Researcher: The target is the diversity-generating retroelement protein bAvd.

Target sequence: MQDLKLFQKSYDFYEEVYPTLKNFPQSERFVMVQKIQDSFLEFISHIISARKASNTLHHLRKADRELEKTKIFFRLSRDLGFISSGQHENISEDLVELGKMLGGWIENEK

Starting minibinder: RLDRIERVFREVAALFGLSDEVREAFSEPDPAEKVRAVRAVFDRYAASSDDEEDAEILRLMGRLYEHAVEFLQ

Modeller: All structures and binding effects here come from computation rather than measurement.

Researcher: Substituting R4G and H67R in the binder would impair recognition of the target. True?

Modeller: Not true; predicted recognition improves. G4 gives up a salt bridge to target D38, while R67 turns histidine's hydrogen bond with target E15 into a salt bridge and still lies against Y14 and Y18. That charge pair may drive the gain, but neither substitution is tested alone. Both enter the template, the best design so far.

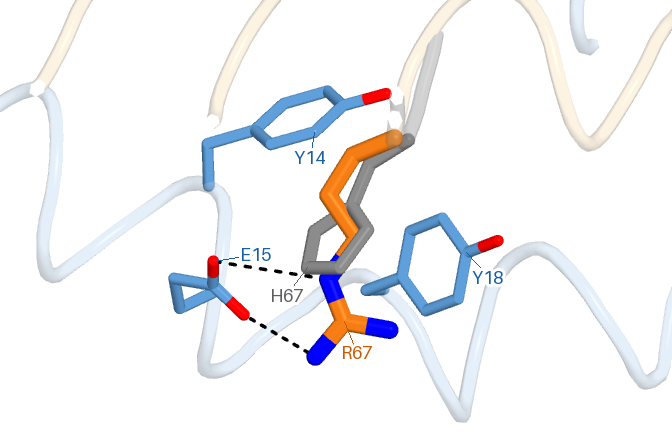
H67R beside target Y14, E15 and Y18, with the old side chain gray, the new one orange and target residues blue. In every panel, a dashed line is a polar contact in that particular model; only those that persist from model to model count as bonds in the text.

Researcher: Which direction does affinity move with I5V and E70A?

Modeller: Nowhere; predicted affinity stays put. Either side chain at position 5 only grazes the target. A70 loses a hydrogen bond to target Y18, perhaps offset by new backbone hydrogen bonds involving binder R67 and F71. The template stands.

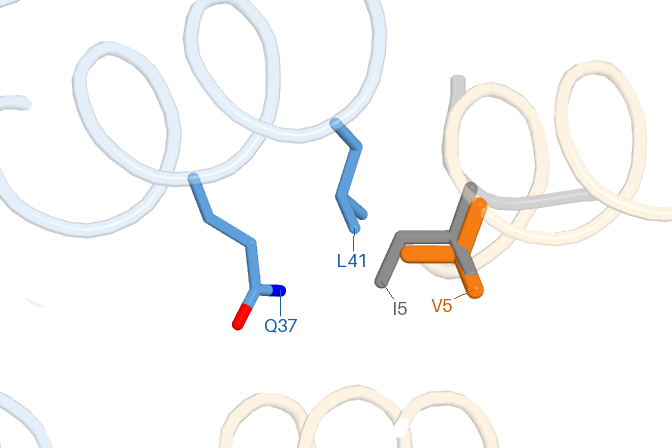
I5V with target Q37 and L41.

Researcher: What's the effect of R1S and L60K on binding?

Modeller: Positive, as modelled, and both join the template. S1 keeps a backbone hydrogen bond to target Q34 and adds one to D38. Like leucine, K60 rests against target F7 and Y11, while binder E56 gains a hydrogen bond to target Q8. Lysine's long stem may replace leucine's packing while adding useful charge, though the credit cannot be divided.

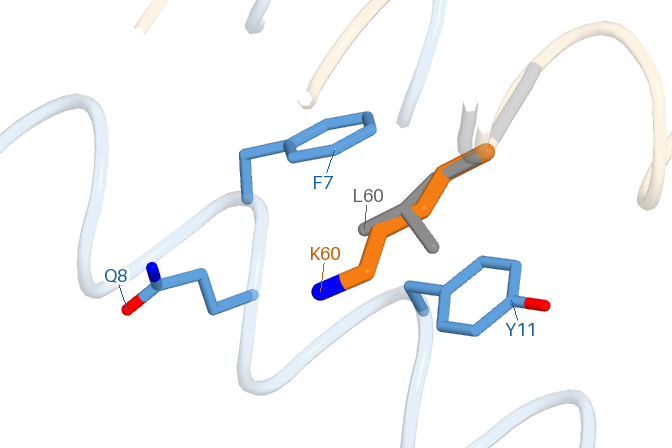
L60K with target F7, Q8 and Y11.

Researcher: Is R63N an upgrade?

Modeller: No, more of a predicted sidegrade, so it is not kept. Asparagine preserves the packing and hydrogen bond with target Y11 but loses the salt bridge to E15. That bridge seems dispensable, perhaps because binder R67 also supplies one.

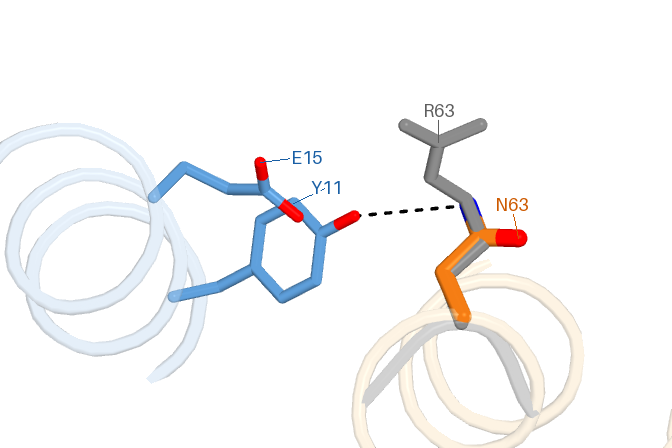
R63N with target Y11 and E15.

Researcher: How would you describe the impact of E70D on binding?

Modeller: Negligible, the prediction suggests. The shorter acid still hydrogen-bonds to target Y18 and adds a salt bridge to K22, while binder R63 loses its packing against target Y11. These changes may cancel, and E70 stays.

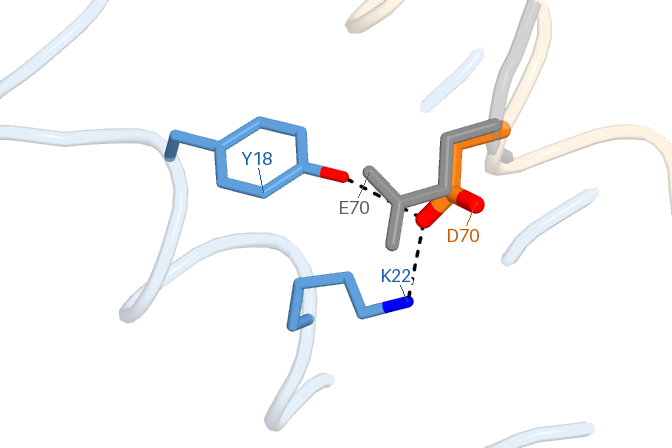
E70D with target Y18 and K22.

Researcher: S1A with F16L would impair recognition. True?

Modeller: True, predicted recognition suffers, and both are dropped. A1 loses the backbone hydrogen bonds to target Q34 and D38. L16 reaches target K52 but, unlike the larger phenylalanine, misses I48, and binder L15 slips off target K52. Either substitution could be responsible.

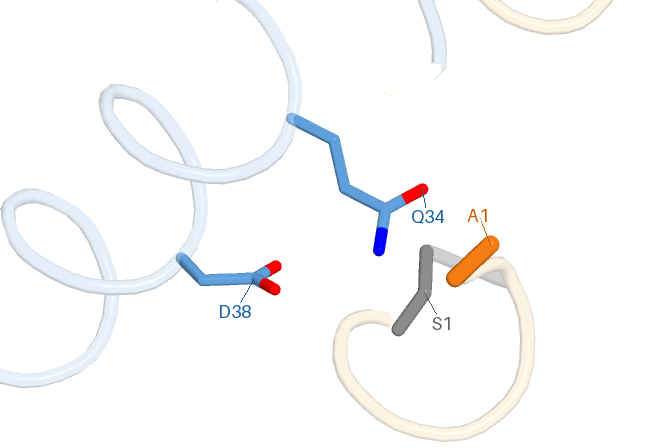
S1A with target Q34 and D38.

Researcher: Which way does affinity move with S1N and E53I?

Modeller: It is predicted to hold level, leaving the template unchanged. N1 keeps the backbone bond to target Q34 but not D38. I53 still touches target L4 and R51, giving up both a salt bridge with R51 and a likely repulsion from D3, which may balance.

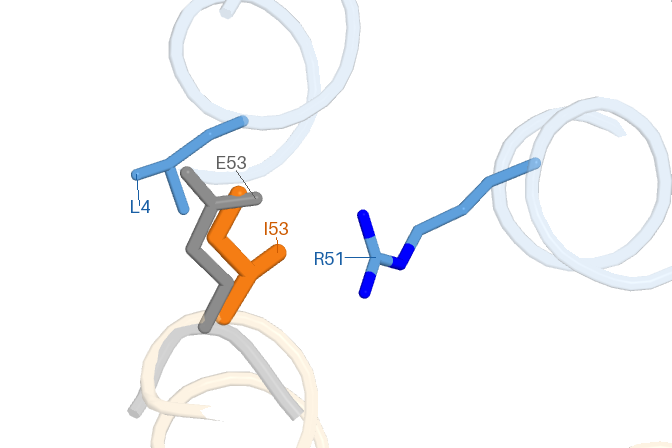
E53I with target L4 and R51.

Researcher: What do I5M and E11K do to binding?

Modeller: Neutral, by prediction. M5, like isoleucine, hardly meets the target. K11 replaces a like-charge pairing with a salt bridge to target E42, which looks favorable, so the contacts don't explain the flat result. Neither is kept.

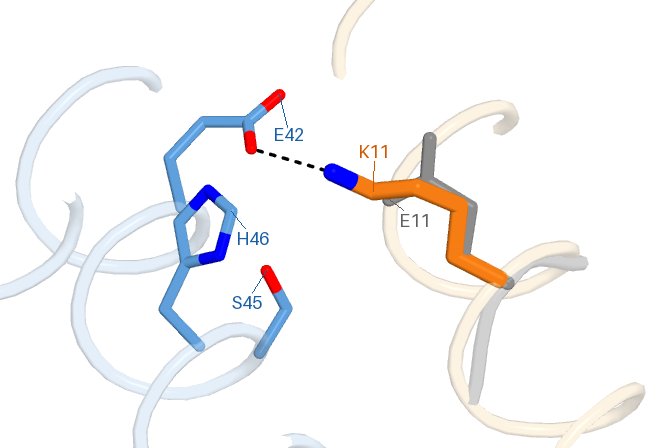
E11K with target E42, S45 and H46.

Researcher: Is S1R with K60A an upgrade?

Modeller: No, a large predicted downgrade, and the template stands. R1 loses the backbone bond to target D38. A60 still touches target F7 and Y11, but binder M61 loses contact with target I44. Lysine's length and charge are plausibly missed, although this variant cannot separate the two substitutions.

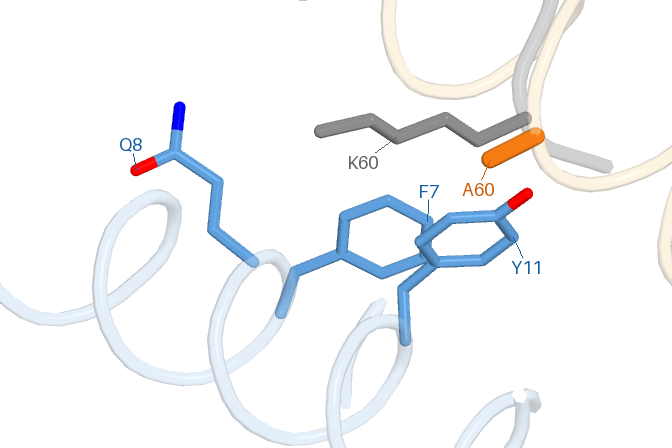
K60A with target F7, Q8 and Y11.

Researcher: How would you describe the impact of K60E alone?

Modeller: Strongly negative for predicted binding, so K60 stays. Glutamate keeps the contacts with target F7 and Y11 and hydrogen-bonds to Q8, but binder E56 loses its own hold on that glutamine. I infer that this site prefers positive charge, and that a second acid one turn from E56 disturbs it.

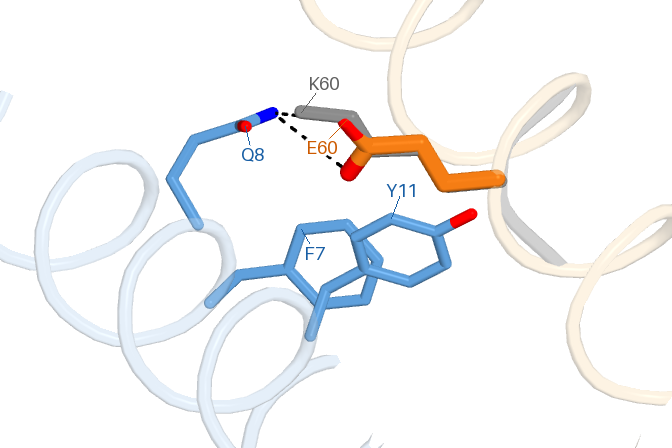
K60E with target F7, Q8 and Y11.

Researcher: L64M would impair recognition. True?

Modeller: Not true; modelled recognition stays steady. Methionine keeps target Y14 and I44 and trades L41 for Y11. This hydrophobic patch apparently accepts either similarly sized side chain, and L64 remains.

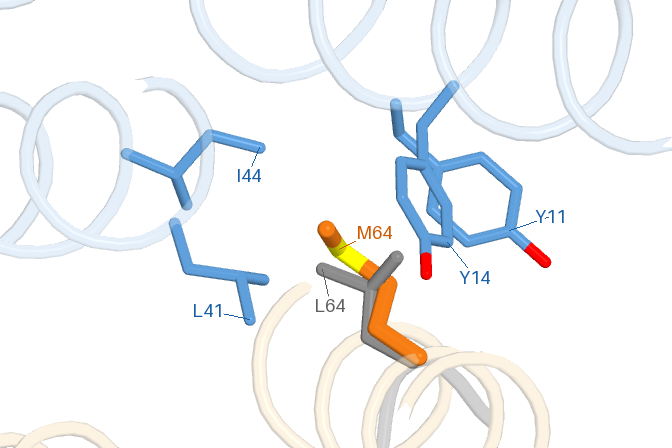
L64M with target Y11, Y14, L41 and I44.

Researcher: Where does affinity go with R67K?

Modeller: Nowhere, in the prediction, and R67 stays. Lysine still lies against target Y14 and Y18, losing the E15 salt bridge but gaining a backbone hydrogen bond to Y18. A long, positive side chain may therefore matter more than that particular bridge.

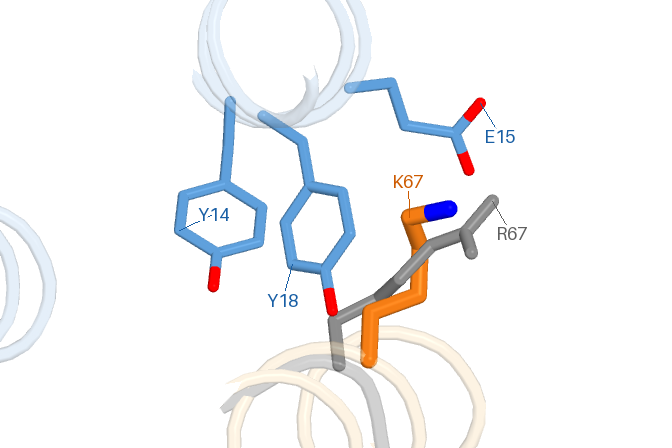
R67K with target Y14, E15 and Y18.

Researcher: What's the effect of R63L and A68I?

Modeller: Negative for computed binding, so neither is kept. L63 touches target Y11 but loses the hydrogen bond to it and the salt bridge to E15. The bulkier I68 reaches target L41, while binder S1 loses its bonds to target Q34 and D38. Lost polar contacts or crowding could outweigh the added packing.

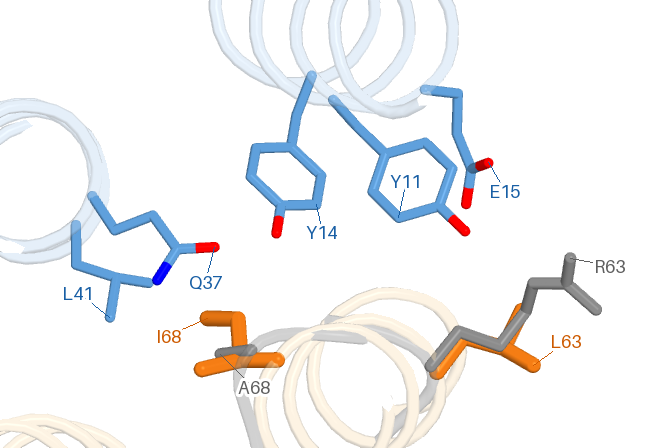
A68I and R63L with target Y11, Y14, E15, Q37 and L41.

Researcher: Is I57D an upgrade?

Modeller: No, a steep predicted downgrade, and I57 stays. Isoleucine nestles among target L4, F7, I48 and R51. Aspartate keeps only the F7 packing and forms a salt bridge with R51, while binder V12 and M61 lose target I48 and I44, respectively. The bridge probably cannot repay the cost of putting charge into a hydrophobic cluster.

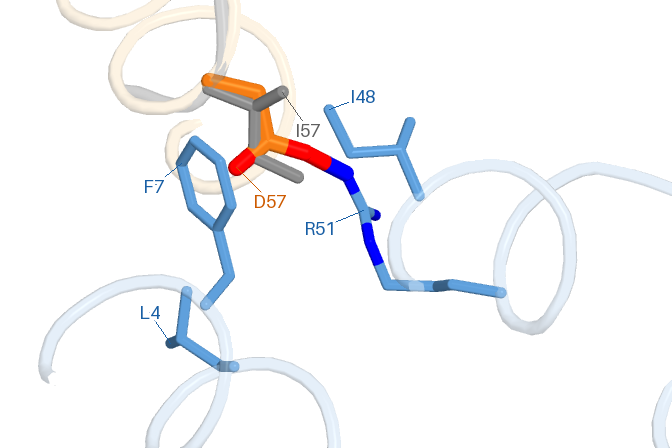
I57D with target L4, F7, I48 and R51.

Researcher: How would you describe the impact of E53S on binding?

Modeller: Most likely negligible, as computed. Serine keeps target L4, loses the packing and salt bridge with R51, and removes the like charge near D3. As with isoleucine here, lost attraction and relieved repulsion may cancel. The template keeps E53.

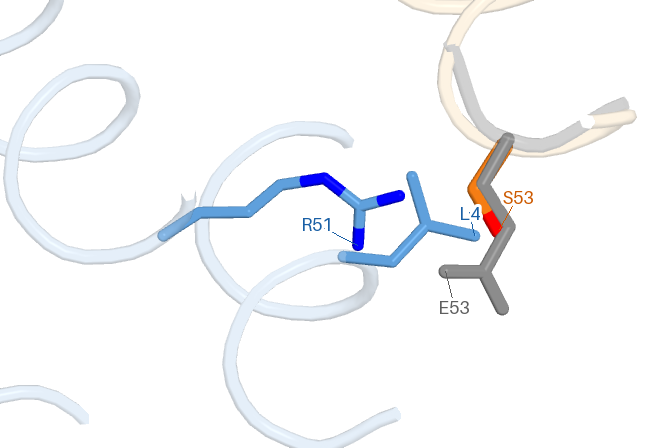
E53S with target L4 and R51.

Researcher: F71M would impair recognition. True?

Modeller: Not true; recognition is predicted to improve, and M71 joins the template. It occupies phenylalanine's site among target Y18, L21, K22, V33 and Q37, adding a backbone hydrogen bond to Y18. Binder E70 gains a backbone bond to target K22, and binder L72 meets target F30, though contacts with target D38 and Y14 thin out. The flexible side chain may let this helix end settle better.

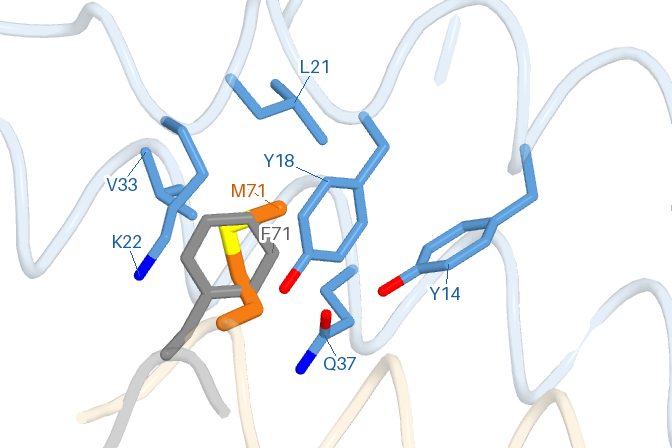
F71M with target Y14, Y18, L21, K22, V33 and Q37.

Researcher: Which direction does affinity move with E56L and E70K?

Modeller: Predicted affinity stays put, as does the template. L56 loses the hydrogen bond to target Q8 but leans on both Q8 and L4. K70 loses the hydrogen bond to target Y18 and keeps the backbone bond to K22. Extra packing from binder F9, A68 and L72 may compensate.

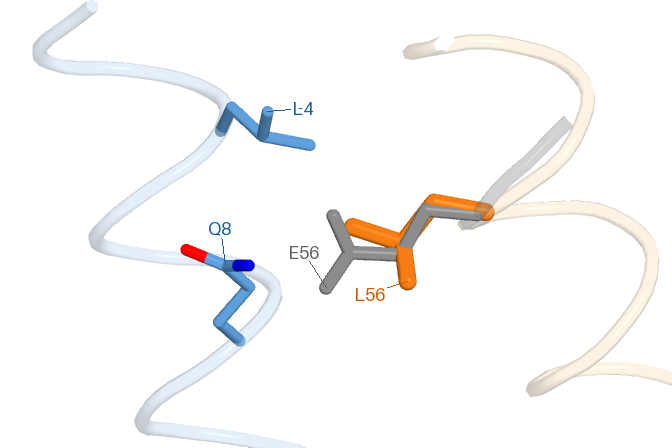
E56L with target L4 and Q8.

Researcher: And the effect of S1D on binding?

Modeller: Neutral, as predicted, so S1 stays. D1 loses the backbone bond to target Q34 and merely brushes it and F30. New packing by binder F9, R67 and L72 may make up the difference.

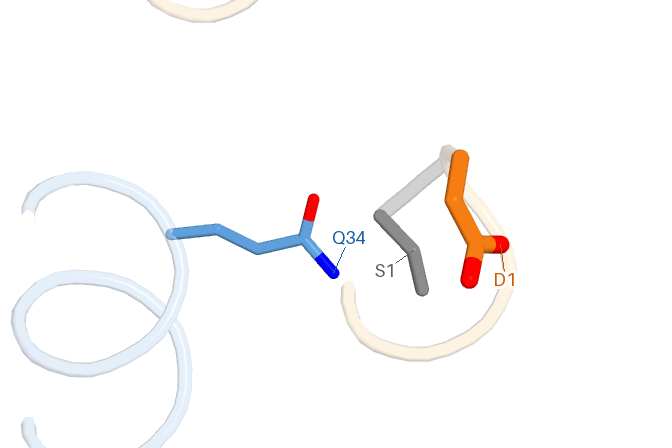
S1D with target Q34.

Researcher: Which design comes out best overall?

Modeller: The template carrying R1S, R4G, L60K, H67R and F71M. It is predicted to bind far better than the start, with a confidently modelled interface.

Final sequence: SLDGIERVFREVAALFGLSDEVREAFSEPDPAEKVRAVRAVFDRYAASSDDEEDAEILRKMGRLYERAVEMLQ

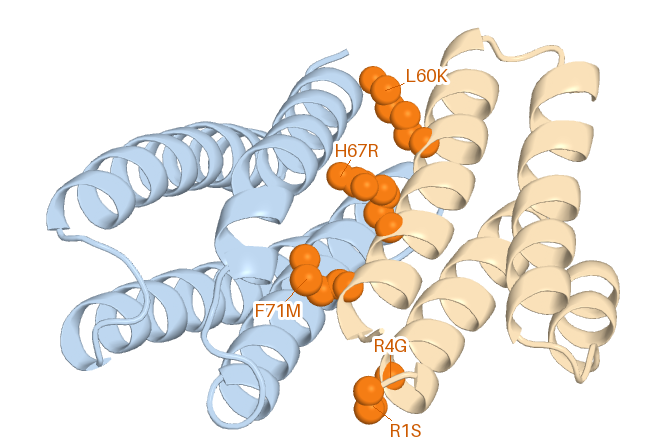
The whole final complex, with the target pale blue, the binder pale orange and side chains that differ from the start as orange spheres.

Researcher: What does this target want from a binder?

Modeller: The predictions favor a hydrophobic core, with binder V8, V12, L15, F16, I57, M61 and L64 covering target F7, Y14, L41, I44 and I48. They favor methionine over phenylalanine at binder position 71, lysine at 60 against target F7 and Y11, and probably a long, positive side chain at 67 beside target Y18.

Around that core, binder R7 pairs with target E42, and binder D51 and D54 with target R51, though none is varied. Binder positions 11, 53 and 70 look tolerant, and variants adding salt bridges at 11 or 70 bring no predicted gain.

Above all, the predictions argue against acids at binder positions 57 and 60. Less certainly, since these come from paired substitutions, they discourage alanine at 1 or 60, shrinking F16, and combining leucine at 63 with isoleucine at 68.